Side-chain replacements in a minibinder directed at fowlpox virus protein FPV248

The target was the uncharacterized fowlpox virus protein FPV248, or possibly one domain of it: MEIKVESINNNFCKLSYEDIEIIMMKENEYINATRLCSSRGRDILDWMSKESSVELINELDRINRSCNDYYDYRGIVLNVVSDSETSELYVHRDLILHISHWISPLFSLKVVKFINSYIQDSYQLEYELIHKKSLMDQLKEIILLNDDNNM

The starting design was a helical minibinder of 80 residues: SLLAAKVILFMIESLNLVKEEFSPDGTISKKTLKKAVKKVSNTRRGLMIEEGRKEFEKFIDSMGDNISKKQIYDFAESQL

The site combined a largely hydrophobic helical surface of the target, from about Tyr118 to Ile143 and including the acidic Glu128, with a patch of strand and loop around Val5, Cys13 and Lys26. Binder helices 1 and 4 lay against the helical surface, while helix 3 spanned both regions. All structures and outcomes reported here came from a structure prediction model, and real binding may differ. Each trial was made on the best design so far, termed the current lead, and compared with it.

The first trial combined L9A and I12L in helix 1 with R45F in helix 3. Leu9 had rested on target Leu125, Leu129 and Leu135, Ile12 had met Leu135, Leu139 and Ile142, and Arg45 had formed a salt bridge with Glu128. The variant ranked worse and could not be placed reliably on the target. Losing either the bulk of Leu9 or the charge of Arg45 could have contributed.

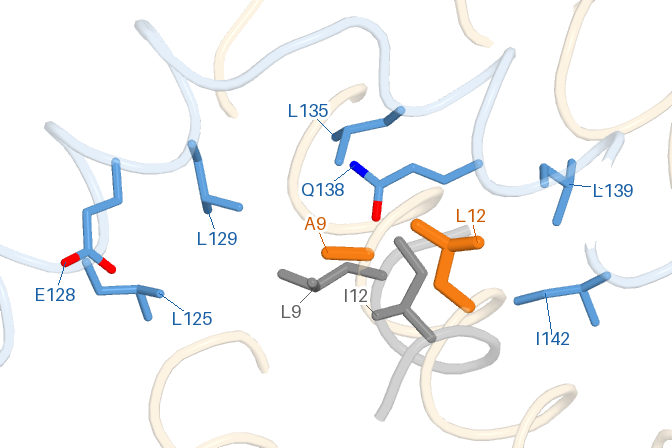
I12L and L9A near target Leu125, Leu129, Leu135 and Leu139, with old side chains gray, new ones orange and target residues blue. The close-ups each come from a single predicted structure, whose polar contacts are dashed; the text counts only contacts that most of the models share.

Next came I8L, I12V and K69G. Ile8 had lain against target Leu135 and Met136, beside the patch covered by binder Ile12, while Lys69 in helix 4 had touched target Ile143 and hydrogen-bonded to its backbone. The ranking was essentially unchanged, and the starting design was retained. Leu8 additionally reached target Lys132, Val12 exchanged Ile142 for Gln138, and Gly69 made little contact. Binder Leu15 now covered Ile142, so gains and losses may have balanced.

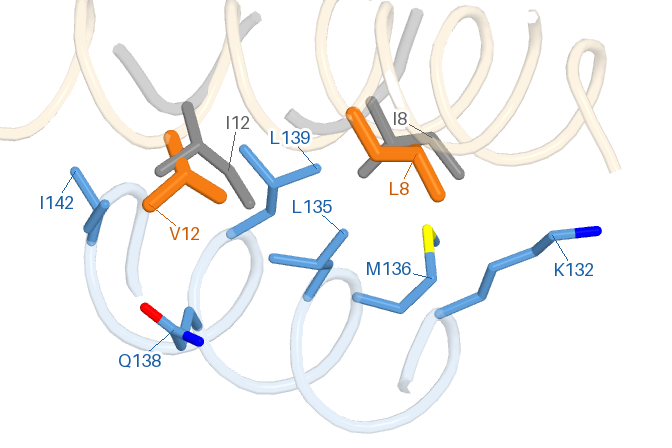
I12V and I8L beside target Lys132, Leu135, Met136 and Leu139.

The third trial paired R44N with K69L, again replacing the lysine at target Ile143. Arg44 in helix 3 had contacted target Val5, Tyr118 and Asp121, with hydrogen bonds to Ser122 and the Tyr118 backbone. This pair ranked worse. No dependable model of the complex emerged, so the loss could not be assigned to either replacement.

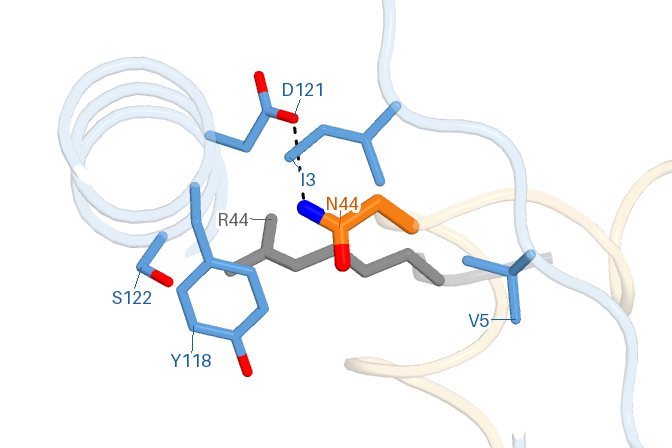
R44N among target Val5, Tyr118, Asp121 and Ser122.

R45L and L47E both altered helix 3, where Arg45 had paired with target Glu128 and Leu47 had sat among Val5, Cys13 and Lys26. The result was a worse ranking and an uncertain binding position. Leucine cannot form a salt bridge, and glutamate is costly to bury against nonpolar side chains even with a lysine nearby, so either change was a plausible cause.

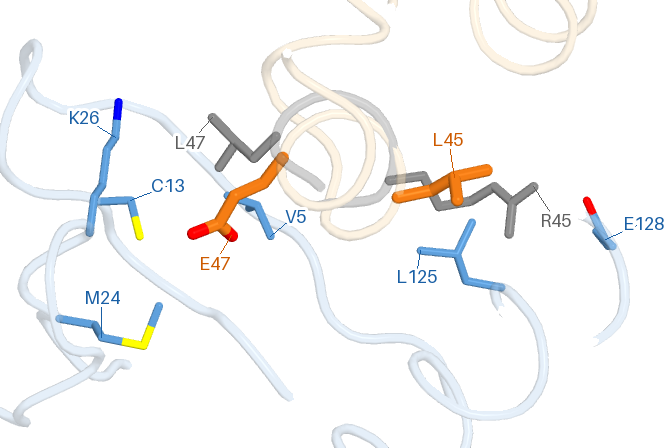
L47E and R45L with target Val5, Cys13, Lys26 and Glu128.

In the fifth trial, K19Y and T43L accompanied R44A. The loop residues Lys19 and Thr43 had only grazed target Ile142 and Val5, respectively, whereas Arg44 had held its network around Tyr118 and Ser122. The design ranked far worse, and its placement was unreliable. Alanine may have compensated for too little of the arginine's contact, although the loop replacements could also have been responsible.

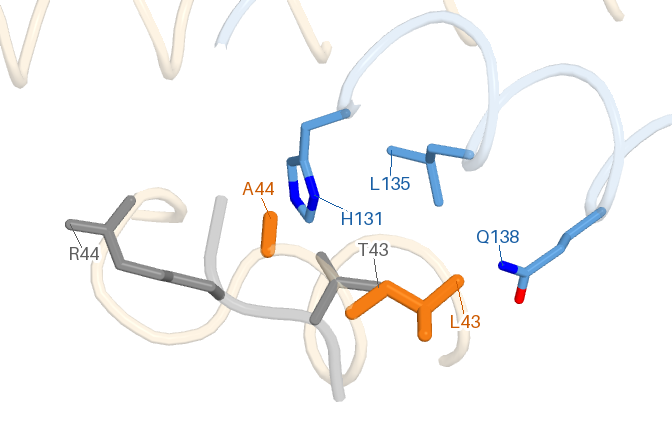
R44A and T43L, with the old binder laid onto the new pose, near target His131, Leu135 and Gln138.

The sixth trial introduced N16E, E20K and E21S. Asn16 in helix 1 had touched target Ile142, and the loop glutamates had no consistent partner on the target. With the ranking about level, the starting design remained the current lead. Glu16 still met Ile142 and the new loop residues stayed free, suggesting that these positions tolerated changes in charge.

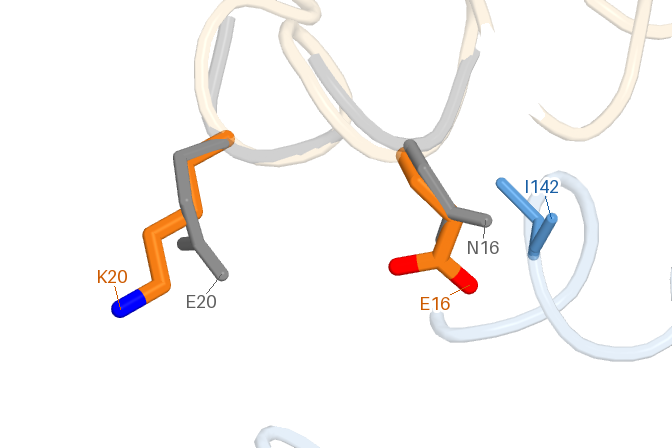
N16E and E20K, shown with target Ile142.

R44P, M63L and L80Q followed. Arg44 had made the hydrogen bonds to target Tyr118 and Ser122, the loop residue Met63 had made no lasting contact, and the terminal Leu80 had leaned on target Met136. This combination ranked better and became the current lead. Pro44 settled against target Ile3 and Val5, binder Met48 gained Tyr118, Gln80 kept Met136, and Leu63 remained off the interface. The arginine's hydrogen bonds were therefore dispensable in this setting. Proline often suits the start of a helix and may have steadied helix 3, but its effect was not isolated.

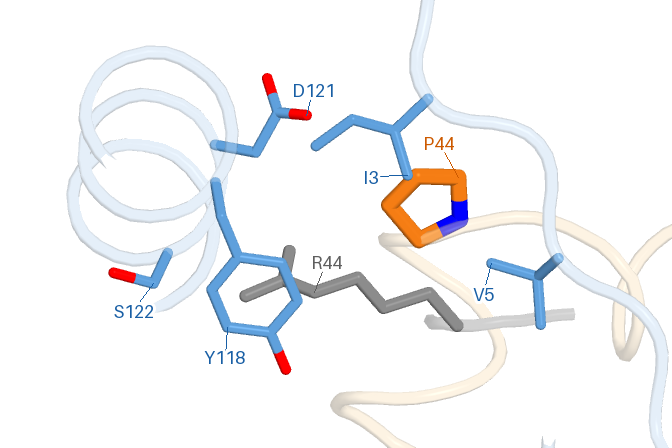
R44P beside target Ile3, Val5, Tyr118 and Ser122.

The eighth trial added M11I, N16E and R53G. In helix 1, Met11 had contacted target Leu139 and Asn16 had contacted Ile142, while Arg53 in helix 3 had no regular contact. The variant ranked better, and all three replacements were carried forward. Ile11 and Glu16 kept the same partners and Gly53 had none, but binder Arg45 gained contact with target Asp121, and binder Leu47 with Val5. A subtle adjustment of fit was possible, though the contacts offered no clear explanation, and N16E had earlier been part of a neutral trial.

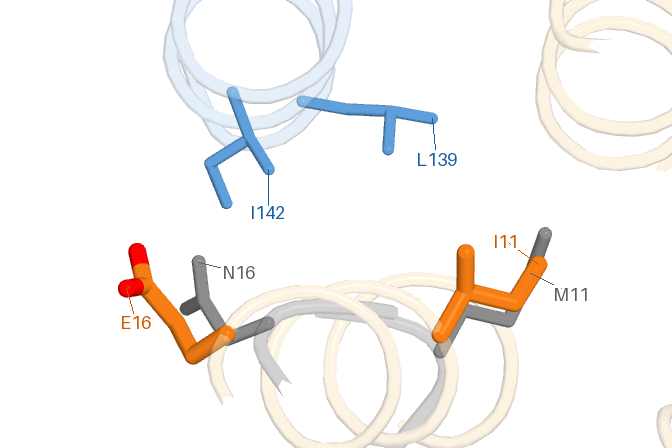
M11I and N16E against target Leu139 and Ile142.

G53R and Q80L then restored two starting residues. Gly53 had been clear of the target, and Gln80 by now only brushed Met136. The double reversion ranked worse and was discarded. Arg53 again found no partner, and Leu80 lay against target Lys132. This implied that glycine at 53, glutamine at 80 or both were useful, for reasons the contacts did not reveal.

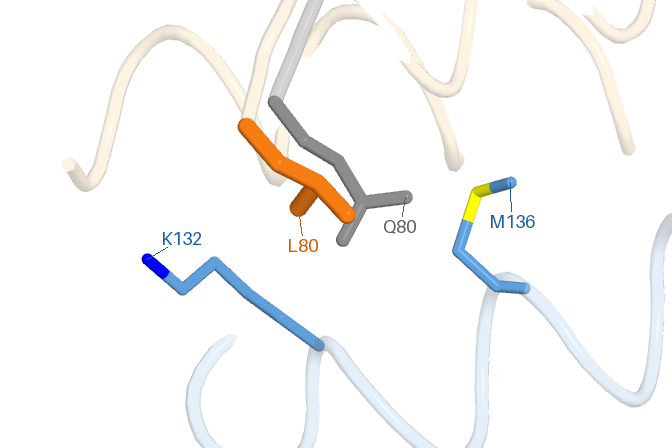
Q80L near target Lys132 and Met136.

The tenth trial enlarged three side chains through L9Y, P44I and L47Y. Leu9 had occupied the target's cluster of leucines, Pro44 had touched Ile3, Val5 and Tyr118, and Leu47 had covered Val5, Cys13 and Lys26. Against the current lead, the design ranked worse. Each new residue nevertheless extended its reach: Tyr9 hydrogen-bonded to target Glu128, Ile44 added Asp121, and Tyr47 added Met24. Binder Leu2 and Lys6 meanwhile lost target Leu129, and Met48 lost Asp121, so the extra bulk may have disturbed the surrounding fit.

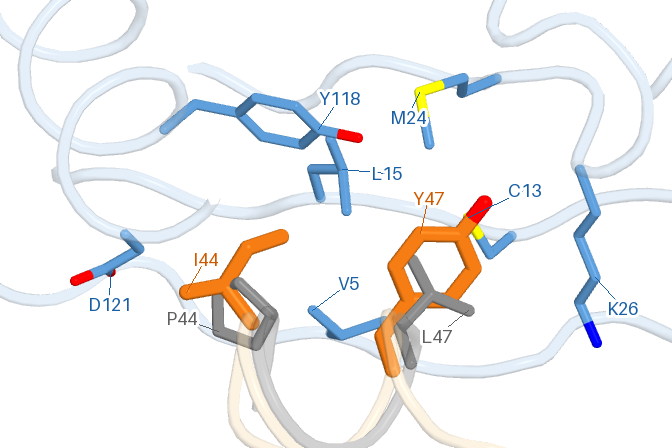
L47Y and P44I among target Val5, Cys13, Met24, Tyr118 and Asp121.

L9K and K69M were tried together next. Leu9 had contacted target Leu125, Leu129 and Leu135, and Lys69 had supplied the hydrogen bond to the Ile143 backbone. A better ranking made this variant the current lead. Lys9 preserved the leucine contacts and added a salt bridge to target Glu128, while Met69 lay along Ile143 and Asn146. Lysine probably suited position 9 because its hydrocarbon stem could cover the leucines as its charged tip reached the acid, although methionine may have shared the credit.

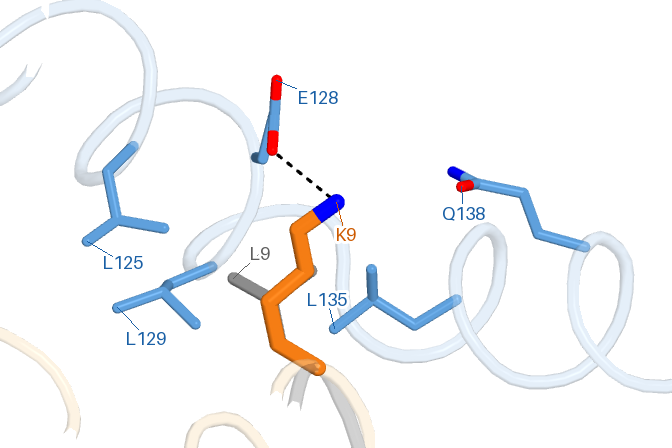
L9K with target Leu125, Glu128, Leu129 and Leu135.

The twelfth trial made I49V and M69H. Ile49 in helix 3 had rested on target Leu125, and Met69 on Ile143 and Asn146. Together they ranked worse. Val49 added target Leu129 and His69 hydrogen-bonded to Asn146, but binder Ile12 lost Ile142 and Gln80 lost Met136. The new polar contact may not have repaid the loss of packing elsewhere.

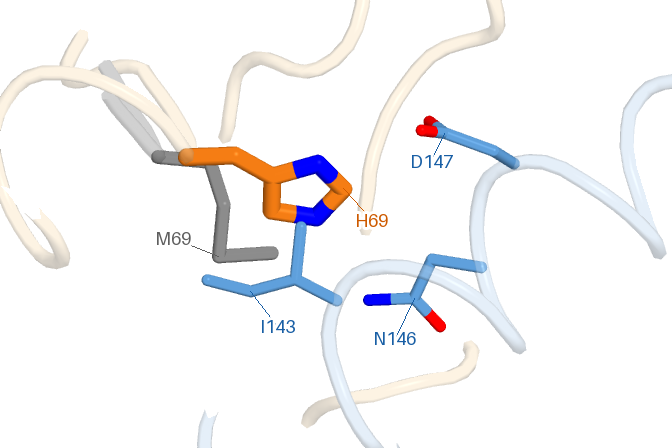
M69H beside target Ile143, Asn146 and Asp147.

Another trial combined A4Y, K19G and N42Y. Ala4 in helix 1 had no stable contact, Lys19 had skimmed target Asn146, and Asn42 in helix 2 had shared a main-chain hydrogen bond with Val5. The ranking was far worse. Tyr42 kept that bond, and Tyr4 and Gly19 made only marginal contact, but binder Leu47 lost target Cys13 and Lys26, and Arg45 lost Asp121. One interpretation was that a bulky ring just before helix 3 had shifted that helix.

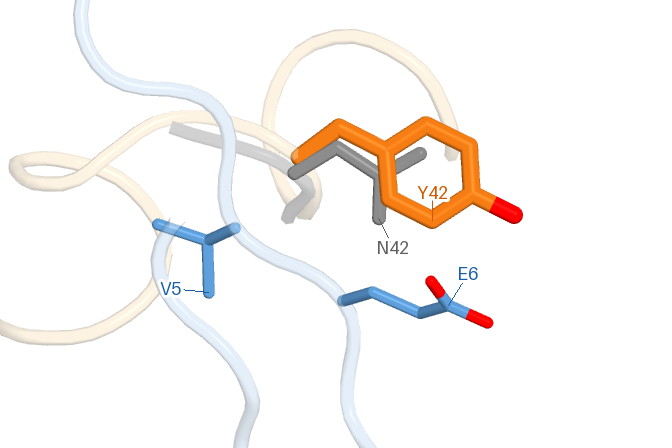
N42Y next to target Val5 and Glu6.

The fourteenth trial comprised S1K, L15F and E16I. Ser1 had no persistent contact at this stage, Leu15 had lightly touched target Leu139 and Ile142, and Glu16 had lain against Ile142. This design ranked far worse. Lys1 stayed free and Phe15 engaged Leu139, Ile142 and Ile143, but Ile16 scarcely reached Ile142 and binder Met69 lost Ile143. The phenyl ring may have competed with its neighbours for the same surface.

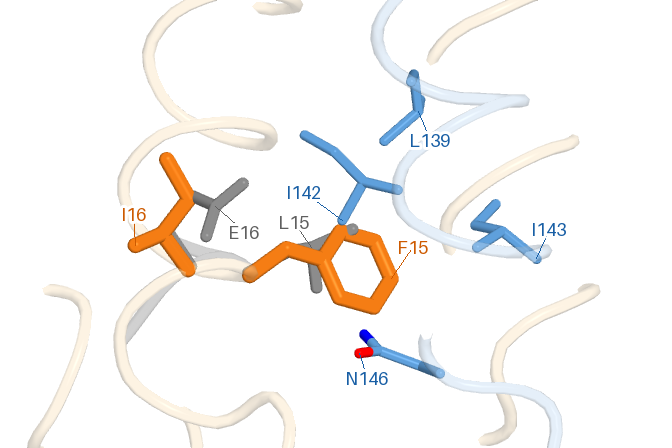
L15F and E16I facing target Leu139, Ile142 and Ile143.

The best design overall came from the eleventh trial and ranked far better than the start, with a confidently predicted interface. It carried L9K, M11I, N16E, R44P, R53G, M63L, K69M and L80Q: SLLAAKVIKFIIESLELVKEEFSPDGTISKKTLKKAVKKVSNTPRGLMIEEGGKEFEKFIDSLGDNISMKQIYDFAESQQ

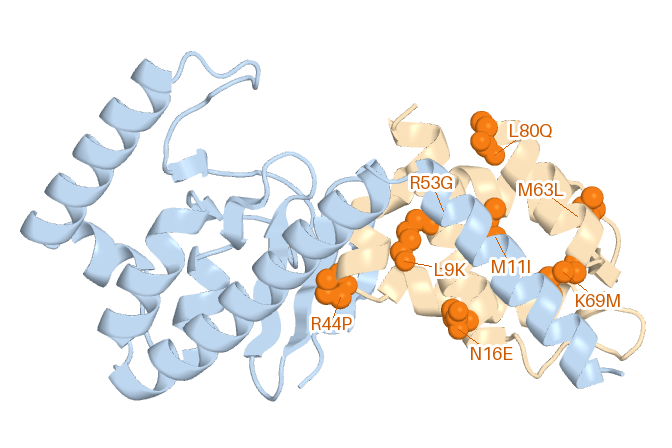
The whole final complex, with the target pale blue, the binder pale orange and side chains that differ from the start as orange spheres.

Taken together, the predictions favored moderately sized hydrophobic side chains along the target's helices, with binder Ile8, Ile11 and Ile12 covering the stretch from Leu135 to Ile142, and Met48 and Ile49 covering Leu125. Helix 4 contributed a flexible Met69 at target Ile143, and Tyr73 and Ala76 at Met136. Near target Val5, the favored arrangement was a compact Pro44, an aliphatic Leu47 and a backbone hydrogen bond from Asn42. Complementary charges completed the interface, with binder Lys9 and Arg45 pairing with target Glu128, and binder Glu50 with Lys26.

The predictions disfavored designs that removed the charge at binder position 45, put an acid at 47, shortened 9 or 44 to alanine, or introduced aromatic rings at 9, 15, 42, 47 or 69. Because replacements were always tested in groups, these preferences remained inferences. Side chains that preserved their neighbours' fit generally appeared more suitable than larger ones that gained contacts at their expense.